# A minibinder against a halobacterial UspA domain

The target was a UspA domain-containing protein from Halobacteria, a member of the universal stress protein family. The sequence used may represent a single domain.

The site centred on a strand near the target's C-terminus, flanked by helices and loops, and the binder was a 63-residue miniprotein. All structures and binding effects described here were inferred by computation, not measured.

Target sequence: MIETILLAIGPSDSDRIDELTQQTIDVAEPTGATVVLAHVISASEYEDEVHNYQEAIDKMGIDLENRDLSPEALARETEPVSEISDRLEEAGVDVEIRAAVGDRAEEIIALAEEVDADNLIVGGRKRSPTGKAVFGSTAQKVLLSSPCPVTYVRSGTV

Starting binder: DEEFLEFLRQAKAKGLSVYYYPDQGIIQVERPNKPLPLSPLSDYYIAFVFDEDDNVRAIEIRR

Predicted structure:
Amino acid sequence: MIETILLAIGPSDSDRIDELTQQTIDVAEPTGATVVLAHVISASEYEDEVHNYQEAIDKMGIDLENRDLSPEALARETEPVSEISDRLEEAGVDVEIRAAVGDRAEEIIALAEEVDADNLIVGGRKRSPTGKAVFGSTAQKVLLSSPCPVTYVRSGTV
Amino acid sequence: DEEFLEFLRQAKAKGLSVYYYPDQGIIQVERPNKPLPLSPLSDYYIAFVFDEDDNVRAIEIRR
């Protein structure tokens, strides 16, 4: 029985939102599983997101001293995360948002253990037509070391 | 294609099963004693197995 699906999303997944969402629905809808939608980024990516957000707020002249800048709060504002979350909810799928900052592979594996995931869904970038790699080193580590079965969704871009 | 072959060798060493679904563009990796709870997403897939000389072979499977 599948109760929990971990869907791991990074900043580079915006070009495969349709594929990731559909694969997740195809598992969650028949099983009634909850999807944990995890925004997993590096420390430098998190620092950039915070800086860019603060810079935009400063340009608008808004002082938001109590603004929540936690990884989870920022994840809800990130386009891949927000769009996938909205589409999952529209399909009737229960969604919970998590965030992790650190080494992407290590954090994804740790989250899968923490939430007792039954299936891990990740996306990956296909190399350019002249490239040789099928998936990057991060995805490969997840595929080999995940505590549960993994579905890797390739970009369809040629 | 050495990176994918190396991945398959590492997966074999860990007892993992690797399936490719070309019509959906996905790869699924199953663990020993923790198979995917759902059947494969299509009736057509490619399984990767190793022969006695440790050469990988791709086997097309239809149901």

In the starting model, binder G25, I27 and V29, in strand 2, formed backbone hydrogen bonds with target R154, Y152 and V150. Binder helix 1 lay against target F135, Q140, L143 and L144, while the loop after strand 2 reached target I2, V27, T31 and S146 to P149.

A script chose the substitutions, all in the binder. Each mutant was made from and compared with the working design, the best up to that point, beginning with the starting binder.

## Strand 2 and its flanks

The first mutant combined I to D at position 27, Q to W at 28 and L to D at 36. Its predicted affinity sank far below that of the working design, and it could not be placed reliably. Binder I27 had rested against target F135 and Y152, and binder L36 against target P149. Burying carboxylates on these nonpolar surfaces was probably costly.

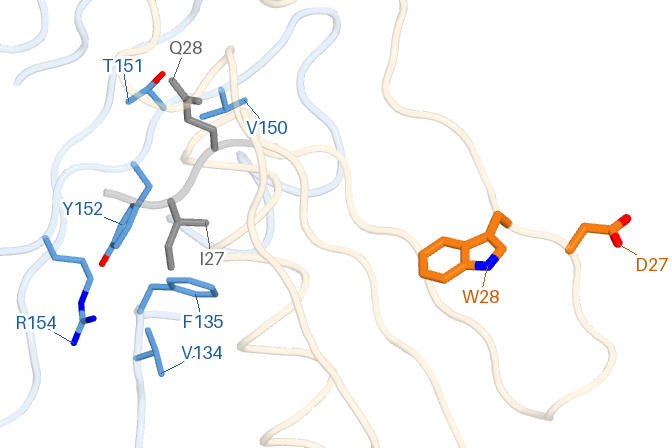
I to D at position 27 and Q to W at 28, overlaid on the earlier pose, with old side chains gray, new ones orange and target residues, including F135, T151 and Y152, blue. These views use one predicted model apiece and draw its polar contacts as dashes; the text goes by what most predictions agree on, which may be fewer bonds.

Next came Y to L at position 20, Q to N at 28, E to Q at 30 and K to R at 34. All told, this mutant was predicted to bind about as well, and it was not kept. In the loop, arginine preserved lysine's hydrogen bond to the target P147 backbone and added salt bridges to target D116 and D118. On strand 1, leucine lost tyrosine's hydrogen bond to target R154, so gains and losses may have cancelled.

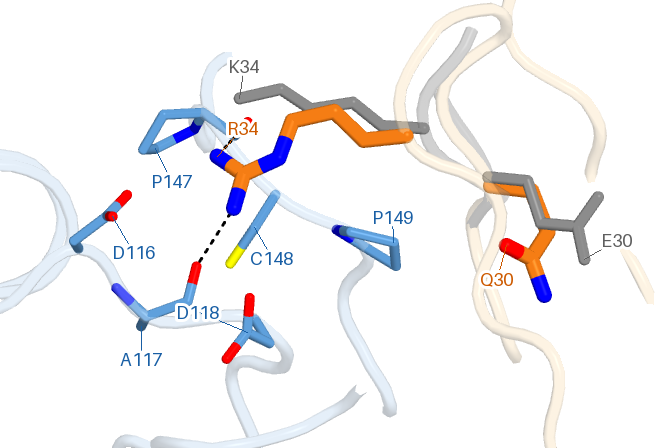
K to R at position 34 and E to Q at 30, near target D116, D118, P147 and P149.

E to I at position 3, F to W at 4, A to W at 11 and G to Q at 25 together seemed to diminish modelled affinity. Binder Q25 gained a hydrogen bond to target R154. In helix 1, binder W11 reached target F135, L143 and L144, but binder F7 lost both leucines, suggesting that the bulky tryptophan had displaced it.

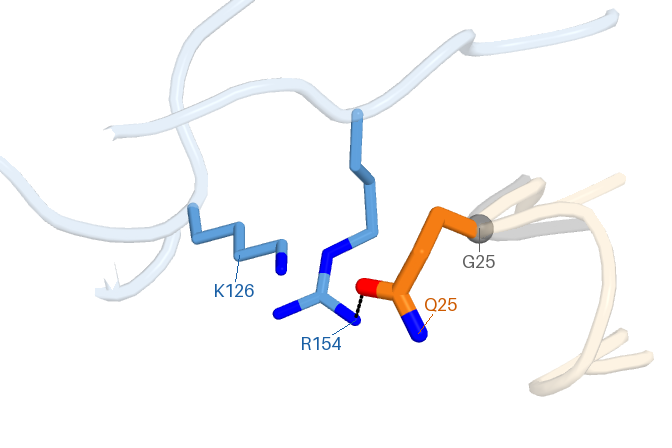
G to Q at position 25, beside target K126 and R154.

With A to Q at position 11, L to A at 38 and L to K at 41, predicted affinity fell far below the working design's. Binder L38 had covered target V27 and T31, which the short alanine did not reach. Binder K14 and L16 also left target L144, so nonpolar contact thinned on both flanks.

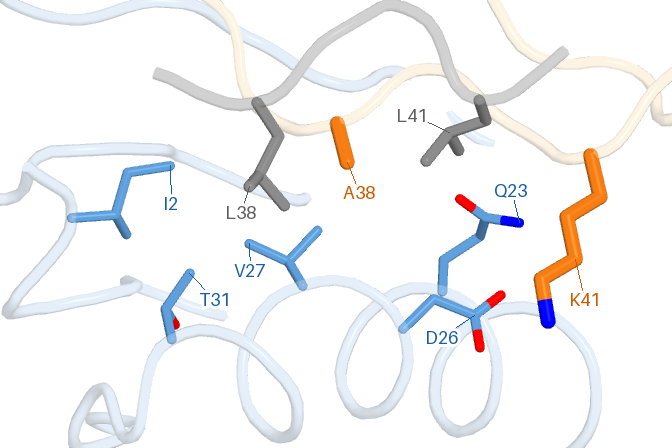
L to A at position 38 and L to K at 41, near target Q23, V27 and T31.

Another mutant carried D to R at position 1, F to R at 7, R to A at 31 and L to S at 38. Overall, it was expected to bind far more weakly, and no dependable complex emerged. It gave up the ring facing target F135 and L143, the arginine that bonded to the backbone of target L143, S146 and C148, and the leucine against target V27. Any of these losses could have mattered.

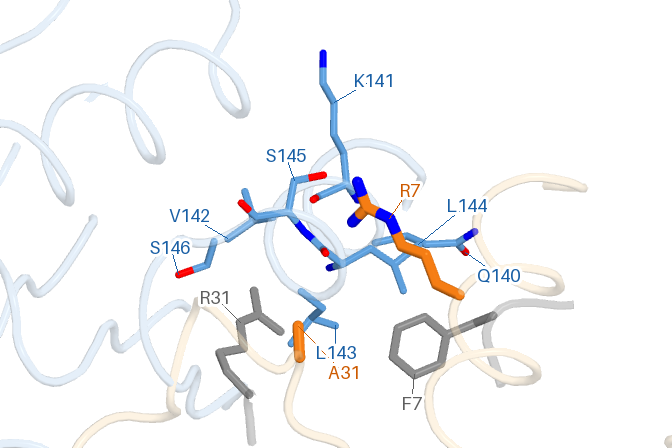
R to A at position 31 and F to R at 7, overlaid on the earlier pose near target Q140, L143, L144 and S146.

I to S at position 26, I to N at 27 and Q to L at 28 appeared to cut predicted affinity sharply. The binder's placement became uncertain. Its I26 had contacted target Q23, T151 and V153, while its I27 pointed the other way, toward target F135. Backbone pairing may be insufficient when both side chains turn small and polar.

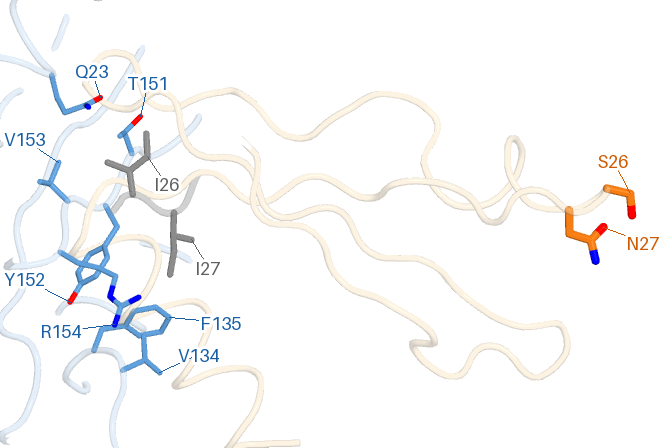
I to N at position 27 and I to S at 26, overlaid on the earlier pose near target F135, Y152 and V153.

After D to I at position 1, I to F at 27, Q to F at 28 and L to Q at 41, computed affinity dropped below the working design's. Binder F27 added contact with target V134 and R154, but binder F28 could not keep glutamine's hydrogen bond to target T151, and binder L38 left target V27. The extra aromatic surface apparently did not compensate.

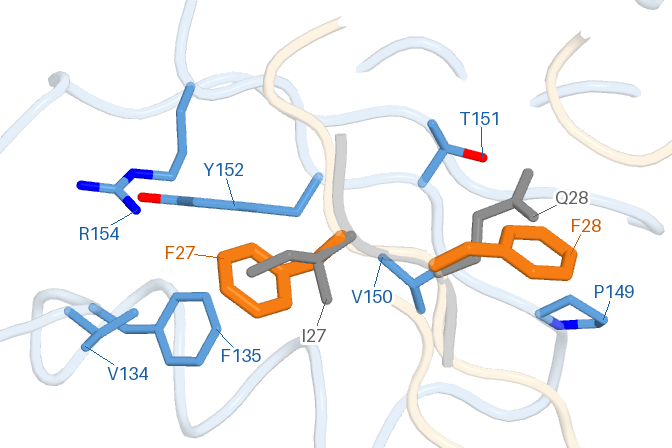
I to F at position 27 and Q to F at 28, beside target F135, P149, T151 and Y152.

The next mutant had Y to F at position 20, G to S at 25 and L to M at 38. On balance, it was predicted to bind much the same, and it was set aside. Removing the tyrosine hydroxyl cost a hydrogen bond to target R154, while serine kept the backbone bond to that residue and leaned against it. Methionine, also long and nonpolar, still reached target V27.

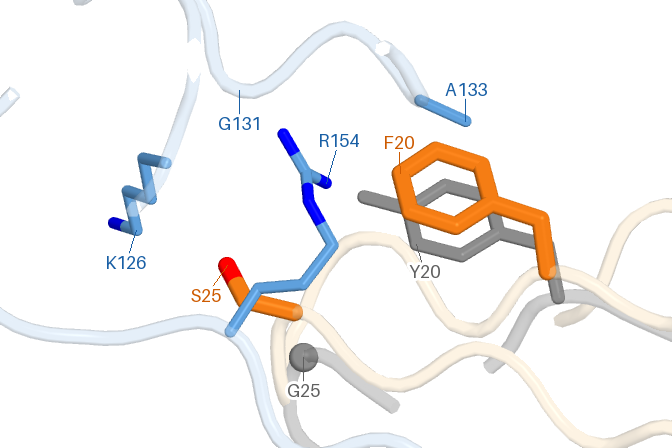
G to S at position 25 and Y to F at 20, near target K126, A133 and R154.

## Helix 1 and the surface around target F135 and L144

F to R at position 7, G to S at 25 and L to E at 36 seemed to reduce modelled affinity greatly. No trustworthy binding arrangement was found. Since serine 25 had been tolerated before, the likelier causes were the charges replacing binder F7, amid target F135, L143 and L144, and binder L36, against target P149.

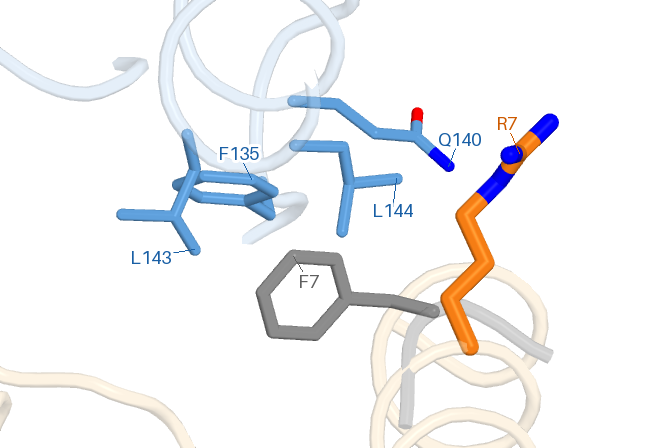
F to R at position 7, with target F135, Q140, L143 and L144.

With K to R at position 14, I to L at 27 and L to F at 41, predicted affinity stayed roughly level, and the working design stood. Binder R14, on helix 1, added hydrogen bonds to target S145 and the L144 backbone without evident benefit. Binder L27 reproduced isoleucine's contacts with target F135 and Y152, consistent with their similar size and chemistry.

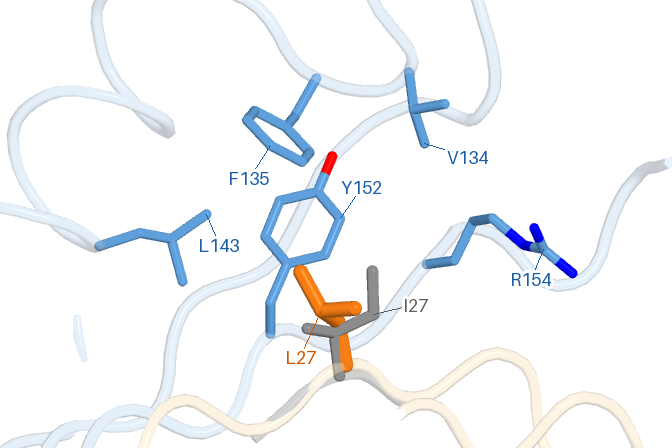
I to L at position 27, beside target F135, L143 and Y152.

## The binder loops and the paired strand

A further mutant joined G to I at position 25, R to F at 31 and L to I at 38. All told, it was expected to bind more weakly. Binder F31 lay against target P147, C148 and P149 but could not donate arginine's hydrogen bonds to the target backbone. Binder I38 made no lasting contact, and binder I26 lost target T151 and V153.

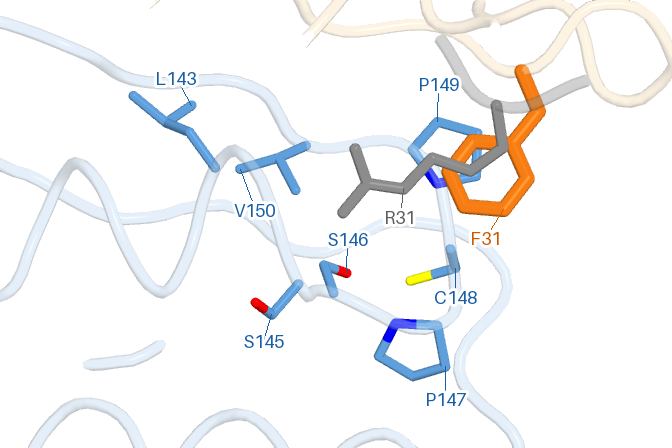
R to F at position 31, near target S146, P147, C148 and P149.

D to W at position 1, E to L at 3, L to M at 16 and P to V at 37 appeared to lower computed affinity steeply. Binder M16 and V37 still met target L144 and I2, respectively, so local contacts explained little. However, the binder shifted, its Y20 losing the bond to target R154 and its I26 leaving target T151 and V153. The rigid proline may have helped shape the loop.

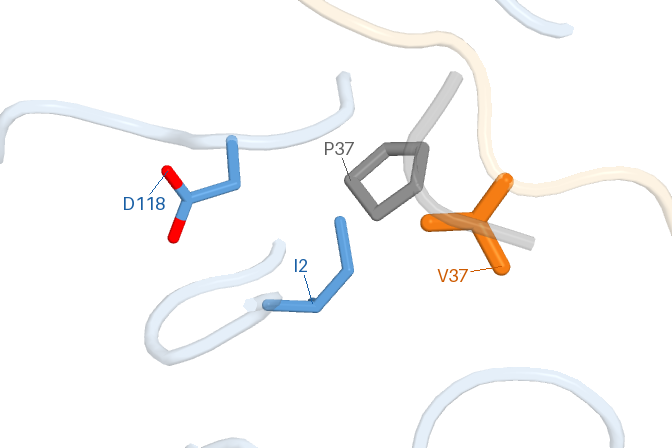
P to V at position 37, near target I2 and D118.

For K to R at position 14, S to E at 17 and I to L at 27, predicted affinity remained near the working design's, and nothing was carried forward. Binder R14 again bonded to target L144 and S145, and binder L27 again met target F135 and Y152. The new glutamate on strand 1 had no consistent target partner.

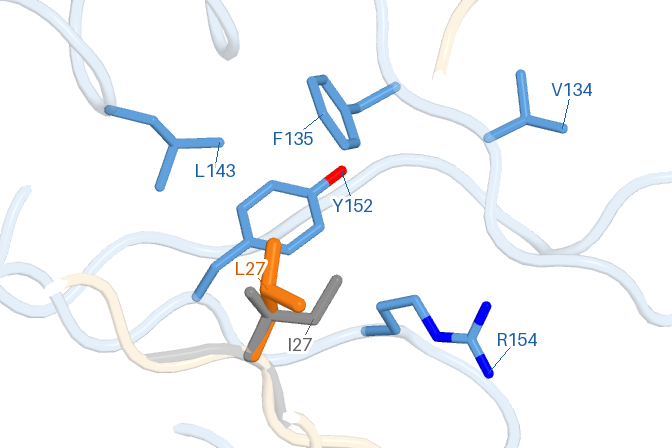
I to L at position 27, with target V134, F135, Y152 and R154.

The following mutant carried D to E at position 23, K to R at 34 and F to Y at 48. Taken together, it was predicted to bind more strongly, and it became the working design. Of the three, only binder R34 engaged the target steadily, adding a salt bridge to target D118 and a bond to the A117 backbone. Arginine's broad, charged tip can serve several oxygen atoms at once. That made it a plausible contributor, although it had brought no net gain with different companions earlier.

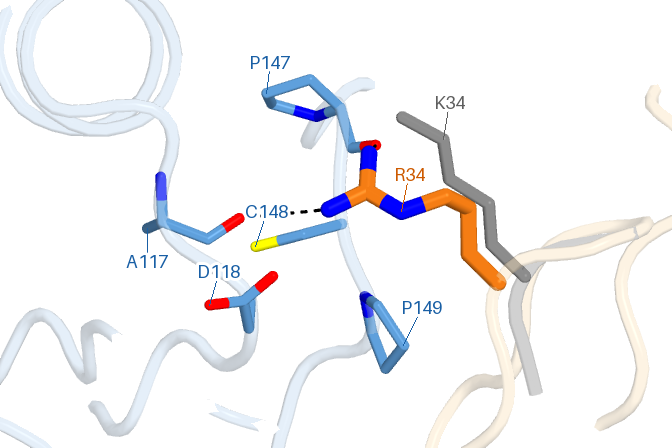
K to R at position 34, beside target A117, D118, P147 and P149.

On that background, I to V at position 26, N to D at 33, P to L at 40 and L to F at 41 seemed to enhance modelled affinity, and all were kept. Binder V26 contacted target T151 and V153, where isoleucine had met target Q23 and V153. Binder L40 took over target V27 as binder L38 withdrew from it and from target T31. Binder L36 gained target I2, and binder E30 gained target P149. Strand and loop may have settled better together, but no single substitution could be credited.

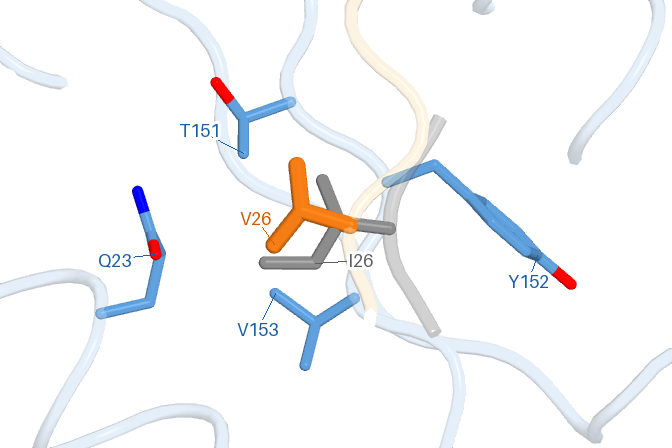
I to V at position 26, near target Q23, T151 and V153.

With E to V at position 3, L to S at 16 and R to Y at 31, predicted affinity sank below that of the new working design. Valine lost glutamate's hydrogen bond to the target A133 backbone, and serine lost leucine's contact with target L144. Binder Y31 kept the bond to the target S146 backbone, so the other two substitutions seemed the likelier causes.

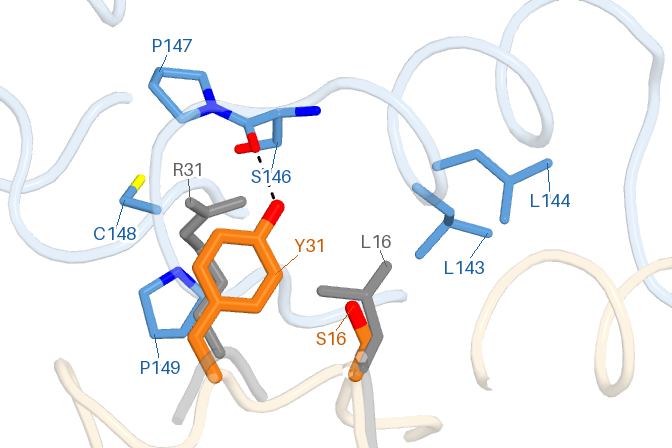
R to Y at position 31 and L to S at 16, near target L144, S146, P147 and C148.

Then came Q to R at position 10, E to K at 30, R to Q at 34 and L to F at 40. Overall, this mutant was expected to bind more weakly. Uncharged binder Q34 kept the bond to the target P147 backbone but lost the salt bridges arginine had by then made with target D116 and D118. Binder F40 did not hold target V27, and a new hydrogen bond from binder R10 to target Q140 apparently fell short of compensating.

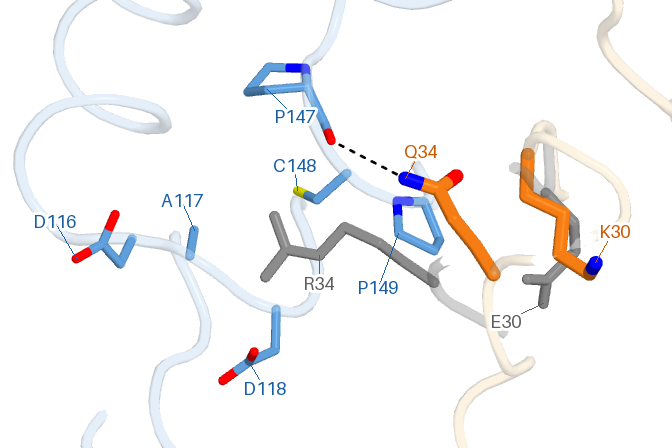
R to Q at position 34 and E to K at 30, near target D116, D118, P147 and P149.

## Strand 2 beside target T151 and Y152

D to E at position 1, K to T at 14, L to Y at 16 and I to K at 27 seemed to diminish predicted affinity severely. The complex could not be modelled with confidence. Lysine probably suited the aromatic surface of target F135 and Y152 as poorly as aspartate had, although binder positions 14 and 16, both previously against target L144, had also changed.

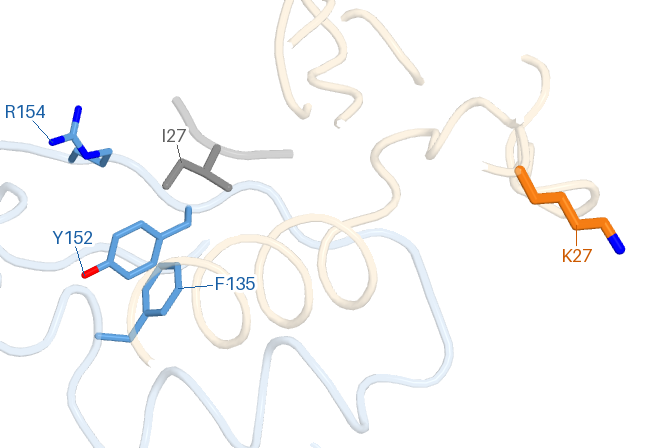
I to K at position 27, overlaid on the earlier pose near target F135, Y152 and R154.

With I to L at position 27, Q to N at 28, E to Q at 30 and E to A at 52, computed affinity fell below the working design's. Leucine kept target F135 and Y152 but not R154, the shorter asparagine lost the hydrogen bond to target T151, and binder Q30 only grazed target P149. Each of these three had been tolerated in an earlier mutant, so their combination, the changed background or alanine 52 may have been responsible.

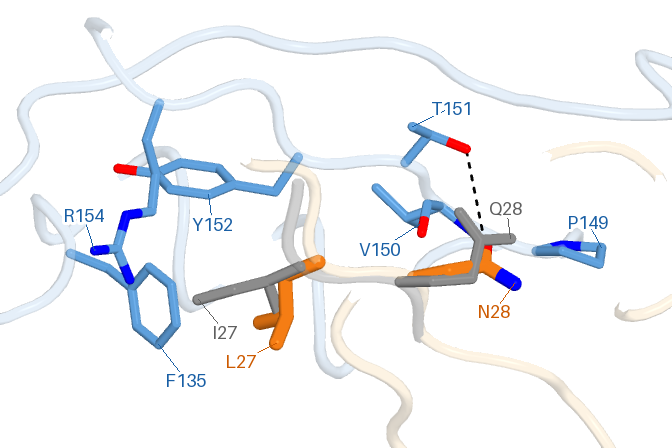
I to L at position 27 and Q to N at 28, beside target F135, T151, Y152 and R154.

## The whole interface

The best design carried D to E at position 23, I to V at 26, N to D at 33, K to R at 34, P to L at 40, L to F at 41 and F to Y at 48. It was predicted to bind far better than the starting binder, with a confidently modelled interface.

Final binder: DEEFLEFLRQAKAKGLSVYYYPEQGVIQVERPDRPLPLSLFSDYYIAYVFDEDDNVRAIEIRR

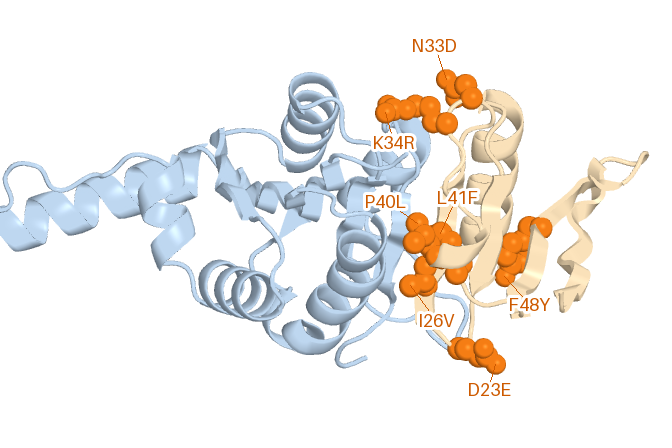
The final complex, with the target pale blue, the binder pale orange and side chains that differ from the start as orange spheres.

The predictions favored a binder strand paired through positions 25, 27 and 29 with target R154, Y152 and V150. That strand did best with valine or isoleucine at 26, a medium aliphatic residue at 27, preferably isoleucine, and glutamine at 28 to bond with target T151. On one flank, the models favored binder F7 and L16 over the nonpolar patch around target F135 and L144. On the other, they favored a hydrogen-bond donor at binder position 31, arginine at 34 facing target D116 and D118, and a nonpolar loop with binder L36, P37 and a leucine at 38 or 40 reaching target V27.

Because substitutions always came in groups, these preferences remained inferences. The predictions argued most clearly against charged or polar residues at binder position 27, charges at 7 or 36, and leaving target V27 uncovered by shortening the side chain that reached it. They also disfavored added bulk that gained new contacts at the expense of existing ones.